# Side-chain edits to a nanobody against a Chloroflexota NUDIX hydrolase

The starting design is a 113-residue nanobody (VHH), modelled against a helix and the neighbouring strands and loops of a NUDIX hydrolase from Chloroflexota. All structures and binding effects described here are computed predictions, not experimental observations.

Target sequence: MPGPNLPADPGPPAAADIPPPDDPRPWQTLSTRQAFRNRWVGVALDQVHLPTGAVYEYTRLEPAGVGVGVVGFNAAGQVLLEREYRHGVGQVIWQLPGGLASPEEDLQAAGLRELLEETGYAPRAVTGETVRYLGAVWDNPALGPGQSHLFAAWDLVPVDRPRRDPAELVTLHWRSPGWLQEAVRRGEIQDRVVVAAVAYCMLNGWI

Starting nanobody: DVQLVESGGGLVQPGGSLRLSCAASESTISGFYMAWYRQGPGEQRELVAVIDPKGDTYYADSVKGRFTISRDNAKNMVYLLMSNLRPEDTAVYYCNRFMQGPWGQGTQVTVSS

Predicted starting complex, target first:
Amino acid sequence: MPGPNLPADPGPPAAADIPPPDDPRPWQTLSTRQAFRNRWVGVALDQVHLPTGAVYEYTRLEPAGVGVGVVGFNAAGQVLLEREYRHGVGQVIWQLPGGLASPEEDLQAAGLRELLEETGYAPRAVTGETVRYLGAVWDNPALGPGQSHLFAAWDLVPVDRPRRDPAELVTLHWRSPGWLQEAVRRGEIQDRVVVAAVAYCMLNGWI
Amino acid sequence: DVQLVESGGGLVQPGGSLRLSCAASESTISGFYMAWYRQGPGEQRELVAVIDPKGDTYYADSVKGRFTISRDNAKNMVYLLMSNLRPEDTAVYYCNRFMQGPWGQGTQVTVSS
Repeated sequence: MPGPNLPADPGPPAAADIPPPDDPRPWQTLSTRQAFRNRWVGVALDQVHLPTGAVYEYTRLEPAGVGVGVVGFNAAGQVLLEREYRHGVGQVIWQLPGGLASPEEDLQAAGLRELLEETGYAPRAVTGETVRYLGAVWDNPALGPGQSHLFAAWDLVPVDRPRRDPAELVTLHWRSPGWLQEAVRRGEIQDRVVVAAVAYCMLNGWI
Repeated sequence: DVQLVESGGGLVQPGGSLRLSCAASESTISGFYMAWYRQGPGEQRELVAVIDPKGDTYYADSVKGRFTISRDNAKNMVYLLMSNLRPEDTAVYYCNRFMQGPWGQGTQVTVSS
């Protein structure tokens, strides 16, 4: 299984599958109530029972869905990036094409759909060598279970797309992998999805 | 898992037209992006056209203006109307959910004088 599902990890069972002898124990959730919800986010308050016997109220975020992101390359080996204003940080930042997967949508398909919708690009050919799964990261495990799943895609070509929503304020930029690595190294890009994608690509020797 | 069966291919002269059909079963196509791909002799399978759930369409440059993708969600069907066909359009055509496998048998289109 080249790209996908290559439980392509030889050797003994990974050490991560065997917890340390004194591993911390999960807490017990006694009850949960919804403190807030809109279409973007939920806030839940959990009453939890710690192993020490204490009862604690924990604030937890419920995400709108599972995130996907794509680091895409054209035939020249350039990476497609976006510039977008993110009100949550009050800045225009560098990011990857991406969004939320629909319920029951295959995550790779969701990533490539977001790429197509936002940029008008798609891989020329559909093969396991033109799209690869990179991995996943928690968005912020201190607050909630949200995850983003990352994919690499190669040989991106333009596809004639429908007119863009006039409210979309995203610009597209092709950059060399060297530029991208240096921007991450200097801290000019702080978006965790970009940083993680760069790390995965470097670990696989693709950049 | 969705099952997709392509049909409507055949032999046609340059400049001719064909309409391909894709019948889906086991799952609905409603709510999904659907696509046509093609694979010419000795070539990799490549994207031809995409249609989203609301009917918005995307086309590869090589077919833009000549091909039209459409869908009928009630009948669980996707179509590709091919006009002004050229010898380089000769290929096996496949439909599927956008960027997903598995692939069916496809339908052969041959453009030859």

Numbering is sequential along each chain and follows no antibody scheme. Binder residues Y33 (CDR1), V50 and Y58 (CDR2), and F98, M99 and Q100 (CDR3) cover the target helix from A109 to E117. Binder D56, Y58, Y59 and K64 meet the target loop from D160 to P162, while framework E46 and L47 lie against target R124.

## Variant 1: M99->F

With M99->F in CDR3, the nanobody is expected to be a stronger binder than the starting design, and it becomes the current lead. Methionine touches target L112, P123 and V126, and phenylalanine retains L112 and V126. A rigid aromatic ring may fill this nonpolar patch better than a flexible chain.

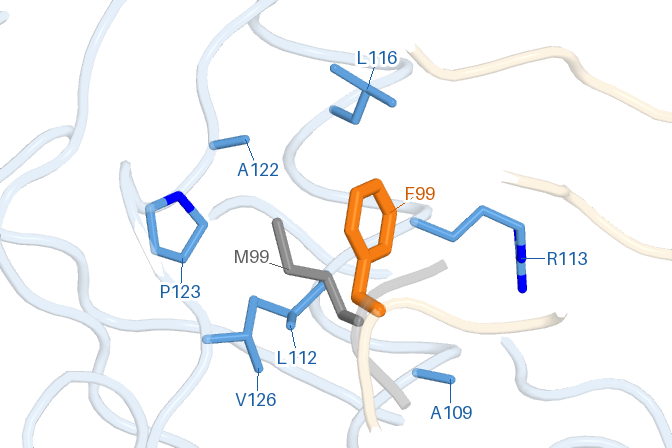
M99->F, with the old side chain in gray, the new one in orange, and target residues including L112, P123 and V126 in blue. Throughout, dashed lines are the polar contacts of just the one model drawn; only those that persist from model to model count as bonds in the text.

## Variant 2: Y59->R

The CDR2 edit Y59->R is expected to give a stronger binder and is carried forward. Both residues form a backbone-to-backbone hydrogen bond with target D160. Arginine adds a salt bridge to the same aspartate, which probably accounts for the gain.

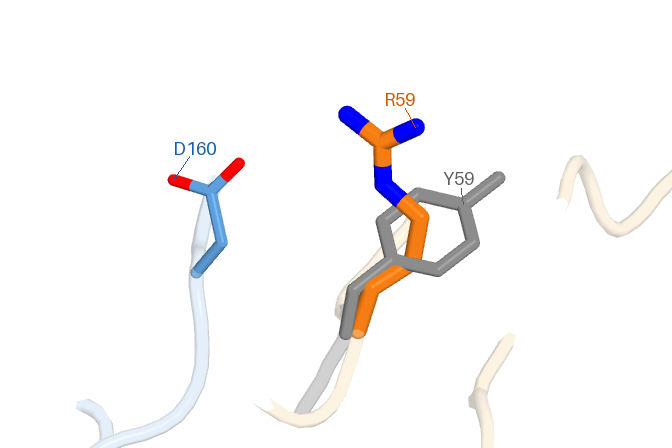
Y59->R beside target D160.

## Variant 3: Y33->F

Y33->F in CDR1 leaves predicted binding about the same, so the current lead stands. Tyrosine rests against target R113 and E117 and hydrogen-bonds to E117. Phenylalanine keeps both contacts without that bond, suggesting that the ring matters more than the hydroxyl.

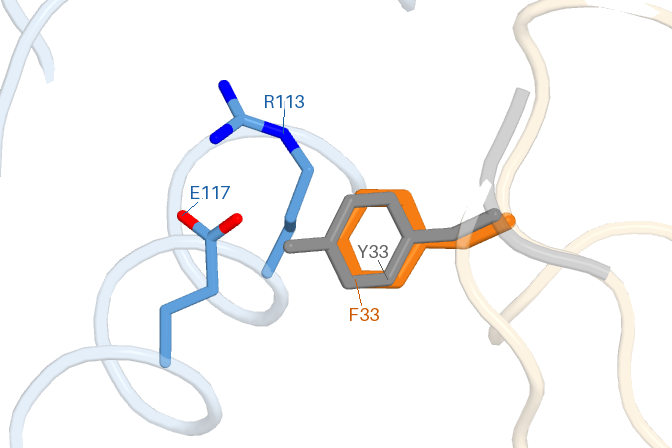
Y33->F with target R113 and E117.

## Variant 4: Y58->Q

The variant carrying Y58->Q in CDR2 is expected to be a much weaker binder and is set aside. In the current lead, this tyrosine spans target L116 on the helix and the loop from V159 to P162. The glutamine variant cannot be placed reliably on the target, so its contacts are unknown.

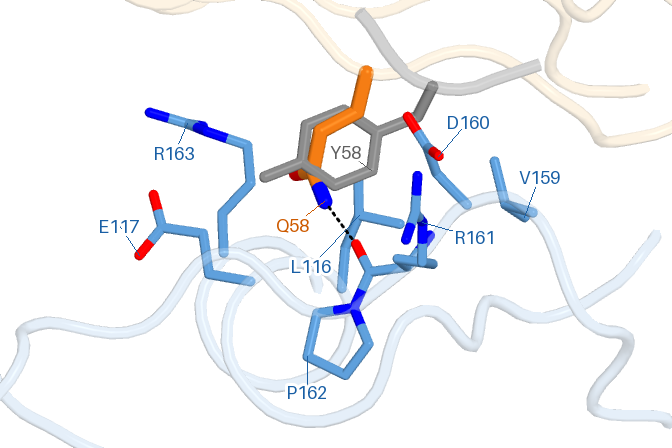
Y58->Q near target L116, E117 and V159 through R163.

## Variant 5: Y33->Q

A weaker binder is expected from Y33->Q, and the edit is dropped. Glutamine touches target R113 but loses E117, which now lies near the like-charged binder D52. Elsewhere, binder E46 gains contact with target R124, and binder Q100 leaves target D106. Losing the ring against E117 is a plausible cause.

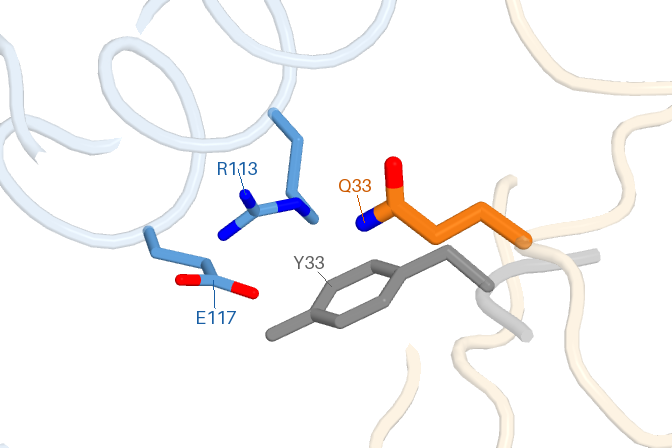
Y33->Q with target R113 and E117.

## Variant 6: Y58->N

Y58->N is expected to make a much weaker binder than the current lead, which keeps its tyrosine. Asparagine stays on the target loop, hydrogen-bonding to R161 and the D160 backbone, but gives up L116 and P162. Binder D56 also loses target P162, while binder F99 gains target A122. The new polar bonds apparently cannot replace the ring's nonpolar packing.

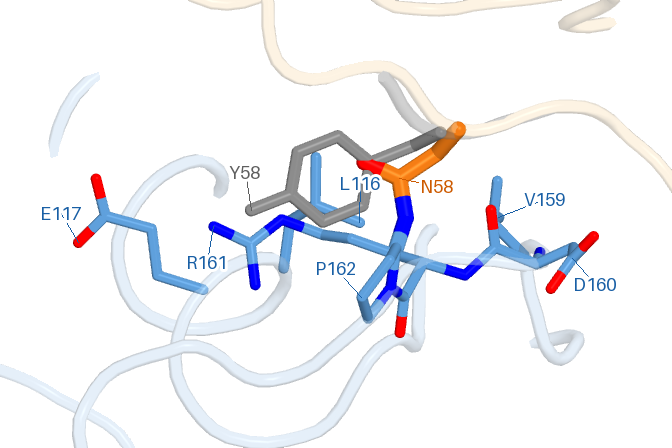
Y58->N near target L116 and V159 through P162.

## Variant 7: V50->A

After V50->A in CDR2, the design is expected to be a weaker binder, and valine stays. Valine reaches target L116, whereas alanine makes no lasting contact, and binder Y58 also loses target V159. The smaller side chain probably leaves a gap beside the leucine.

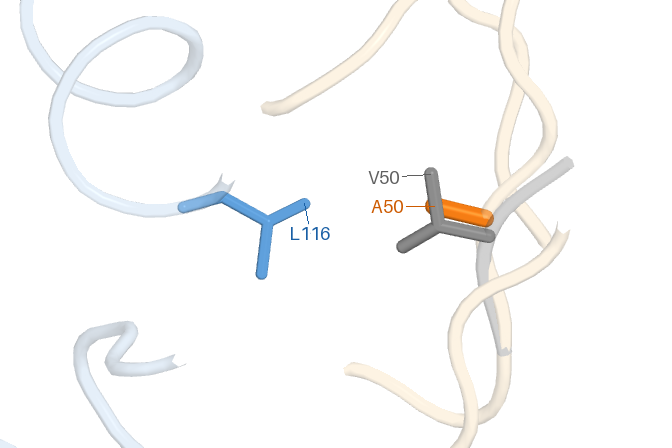
V50->A beside target L116.

## Variant 8: Y33->N

The Y33->N variant is expected to be a much weaker binder and is not kept. Asparagine retains target R113 but loses both the packing and the hydrogen bond with E117, and binder D52 again sits near that glutamate. Being shorter than glutamine, it may replace even less of the ring's surface.

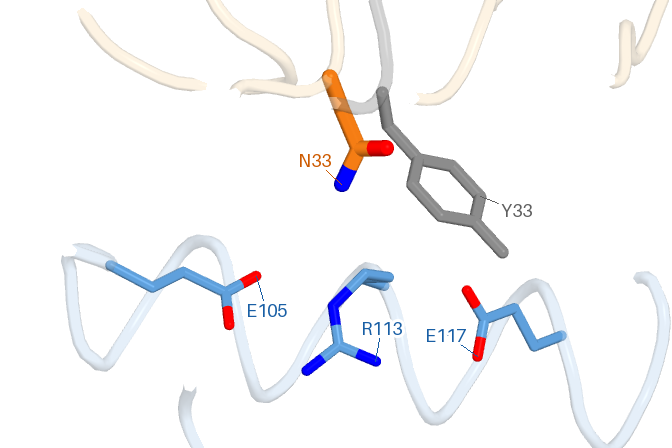
Y33->N with target E105, R113 and E117.

## Variant 9: Q100->E

Q100->E in CDR3 is expected to yield a stronger binder, which becomes the current lead. Glutamine touches target D106 and A109, while glutamate touches only A109. These contacts do not explain the gain. The negative charge might suit target R113, one helical turn away, but no salt bridge is seen.

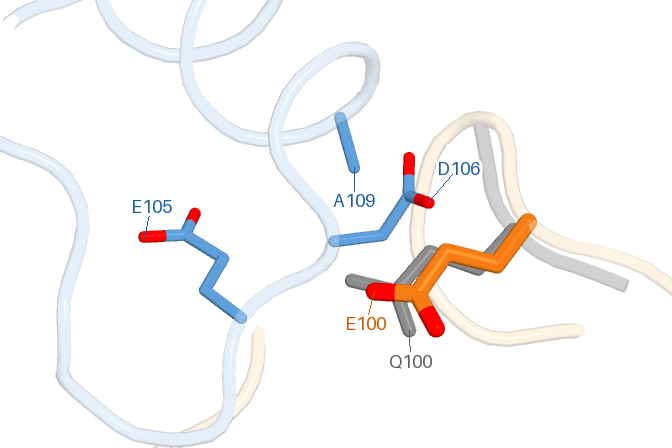
Q100->E with target E105, D106 and A109.

## Variant 10: Y33->F

On the lead that now carries E100, Y33->F is expected to bind about equally well and is not adopted. Phenylalanine keeps target R113 and E117 and adds L116, but lacks the hydrogen bond to E117. The hydroxyl again appears dispensable.

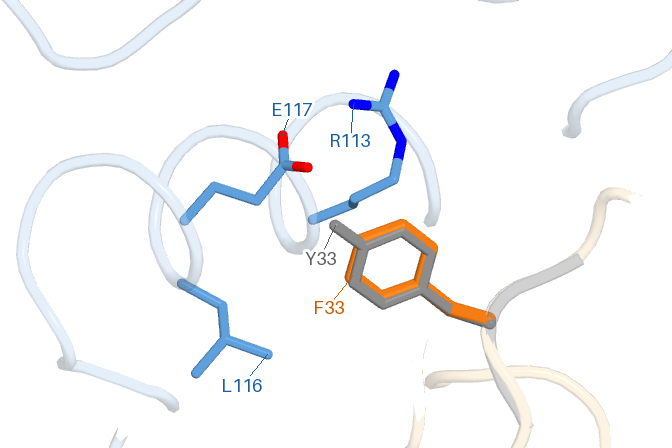
Y33->F with target R113, L116 and E117.

## Variant 11: G31->K

Predicted binding is essentially unchanged by G31->K in CDR1, and glycine remains. Glycine has no stable contact, whereas lysine forms a salt bridge with target E104. At the edge of the site, competition from water and the cost of ordering a long side chain may cancel the benefit.

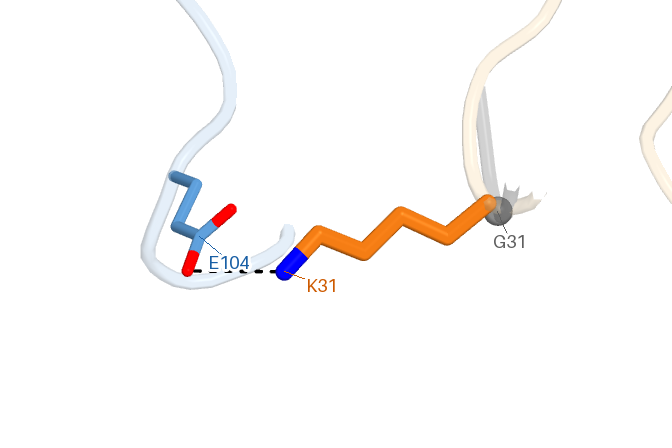
G31->K beside target E104.

## Variant 12: T28->S

The CDR1 edit T28->S is expected to give neither a stronger nor a weaker binder, leaving the current lead in place. Neither residue engages the target steadily, so removing a methyl group presumably changes little.

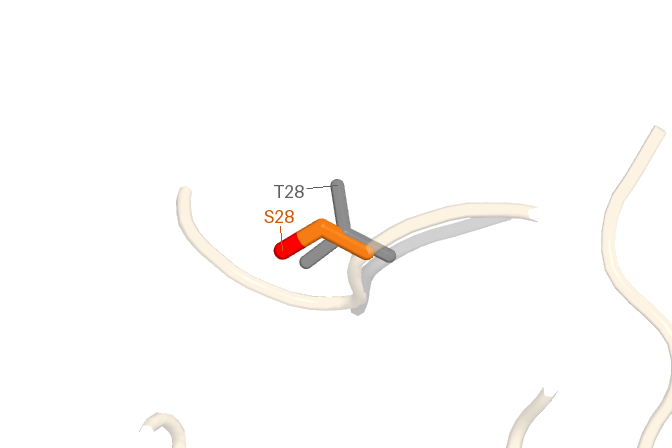
T28->S, with no target residue close enough to draw.

## Variant 13: Y33->N

Applied alongside E100, Y33->N is again expected to produce a much weaker binder and is discarded. Asparagine holds target R113 and loses E117. No new charge conflict involving binder D52 appears this time, which points to the missing ring as the main cost.

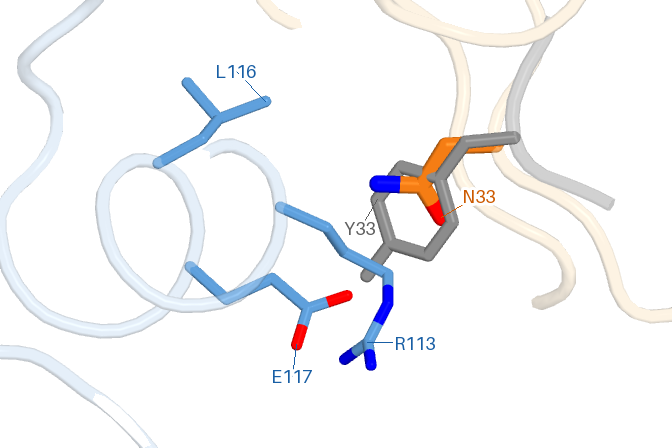
Y33->N with target R113, L116 and E117.

## Variant 14: Y58->R

With Y58->R, a weaker binder is expected, and the current lead is retained. Arginine touches target L116 and D160 and hydrogen-bonds to the L116 backbone, but loses V159, R161 and P162 and brings its positive charge near target R163. Binder D56 loses target P162, and binder R59 loses its salt bridge to target D160. Both repulsion and poorer packing on the loop may contribute.

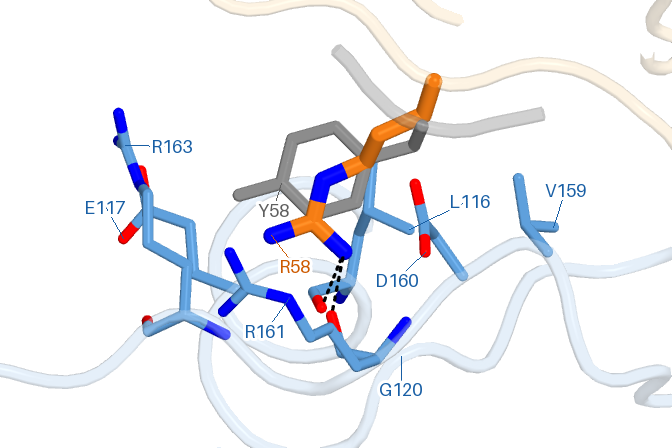
Y58->R among target residues including L116, D160, R161 and R163.

## Variant 15: Y33->Q

Y33->Q on the E100-bearing lead is expected to be a weaker binder, so tyrosine stays. Glutamine again keeps target R113 and loses E117. An amide seems a poor substitute for a flat ring lying across both side chains.

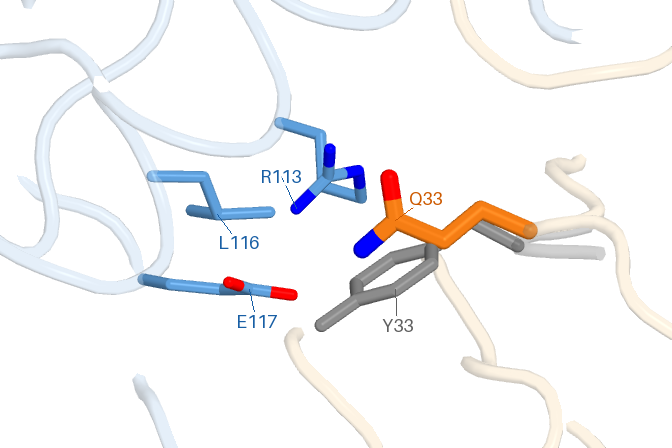
Y33->Q with target R113, L116 and E117.

## Variant 16: E100->D

Shortening the CDR3 side chain with E100->D is expected to give a much weaker binder, and the edit is rejected. Glutamate reaches target A109, while aspartate has no persistent contact. Since the charge is the same, reach or placement of the carboxylate probably matters.

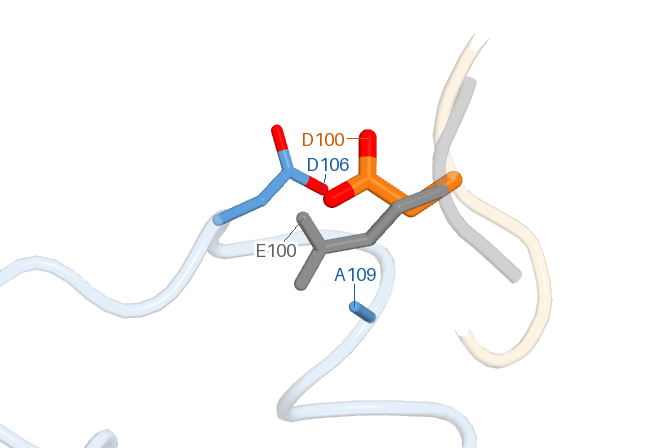
E100->D with target D106 and A109.

## Variant 17: Y58->N

When Y58->N is made with E100 present, the variant is expected to be a much weaker binder and is not carried forward. Asparagine now touches target L116 and D160 and hydrogen-bonds to R163, but loses V159, R161 and P162. In both asparagine variants, target P162 loses contact with binder positions 56 and 58, suggesting that packing on this proline matters.

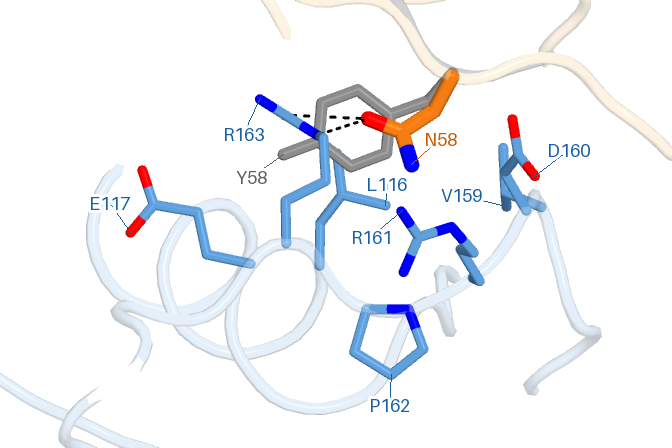
Y58->N near target L116 and V159 through R163.

## The combined edits: M99->F, Y59->R and Q100->E

The best design overall carries M99->F, Y59->R and Q100->E. It is expected to be a much stronger binder than the starting design, and its interface is predicted with confidence.

Final nanobody: DVQLVESGGGLVQPGGSLRLSCAASESTISGFYMAWYRQGPGEQRELVAVIDPKGDTYRADSVKGRFTISRDNAKNMVYLLMSNLRPEDTAVYYCNRFFEGPWGQGTQVTVSS

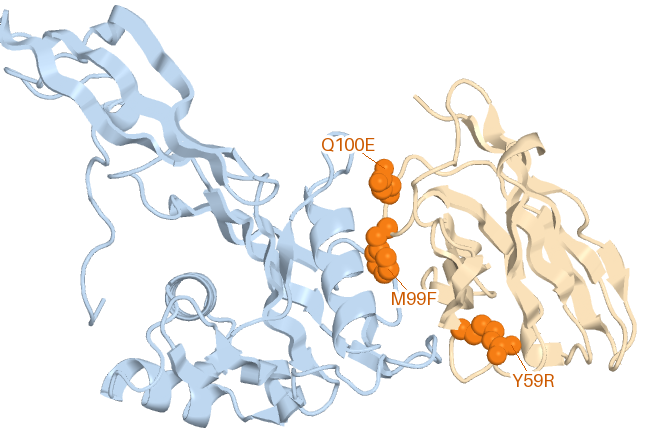
The final complex, with the target in pale blue, the binder in pale orange, and the side chains changed by M99->F, Y59->R and Q100->E as orange spheres.

## What this target wants from a binder

The predictions favor nonpolar cover for target L112 and L116, supplied by binder V50, Y58, F98 and F99, with phenylalanine preferred to methionine at 99. Binder position 33 suits an aromatic ring, either tyrosine or phenylalanine, across target R113 and E117. At binder position 58, tyrosine links the target helix to the loop around P162 and outperforms every replacement tried.

Charge is favored at particular places: binder R59 opposite target D160, and binder E100 reaching target A109. The framework also contributes to the final model, with binder R45 and L47 hydrogen-bonding to the backbone of target V126 and R124, although no edit tests these contacts.

The predictions disfavor amides at binder positions 33 and 58, arginine at 58, and shorter side chains at 50 and 100. An added salt bridge does not always improve predicted binding, and new hydrogen bonds do not make up for a lost ring in these variants.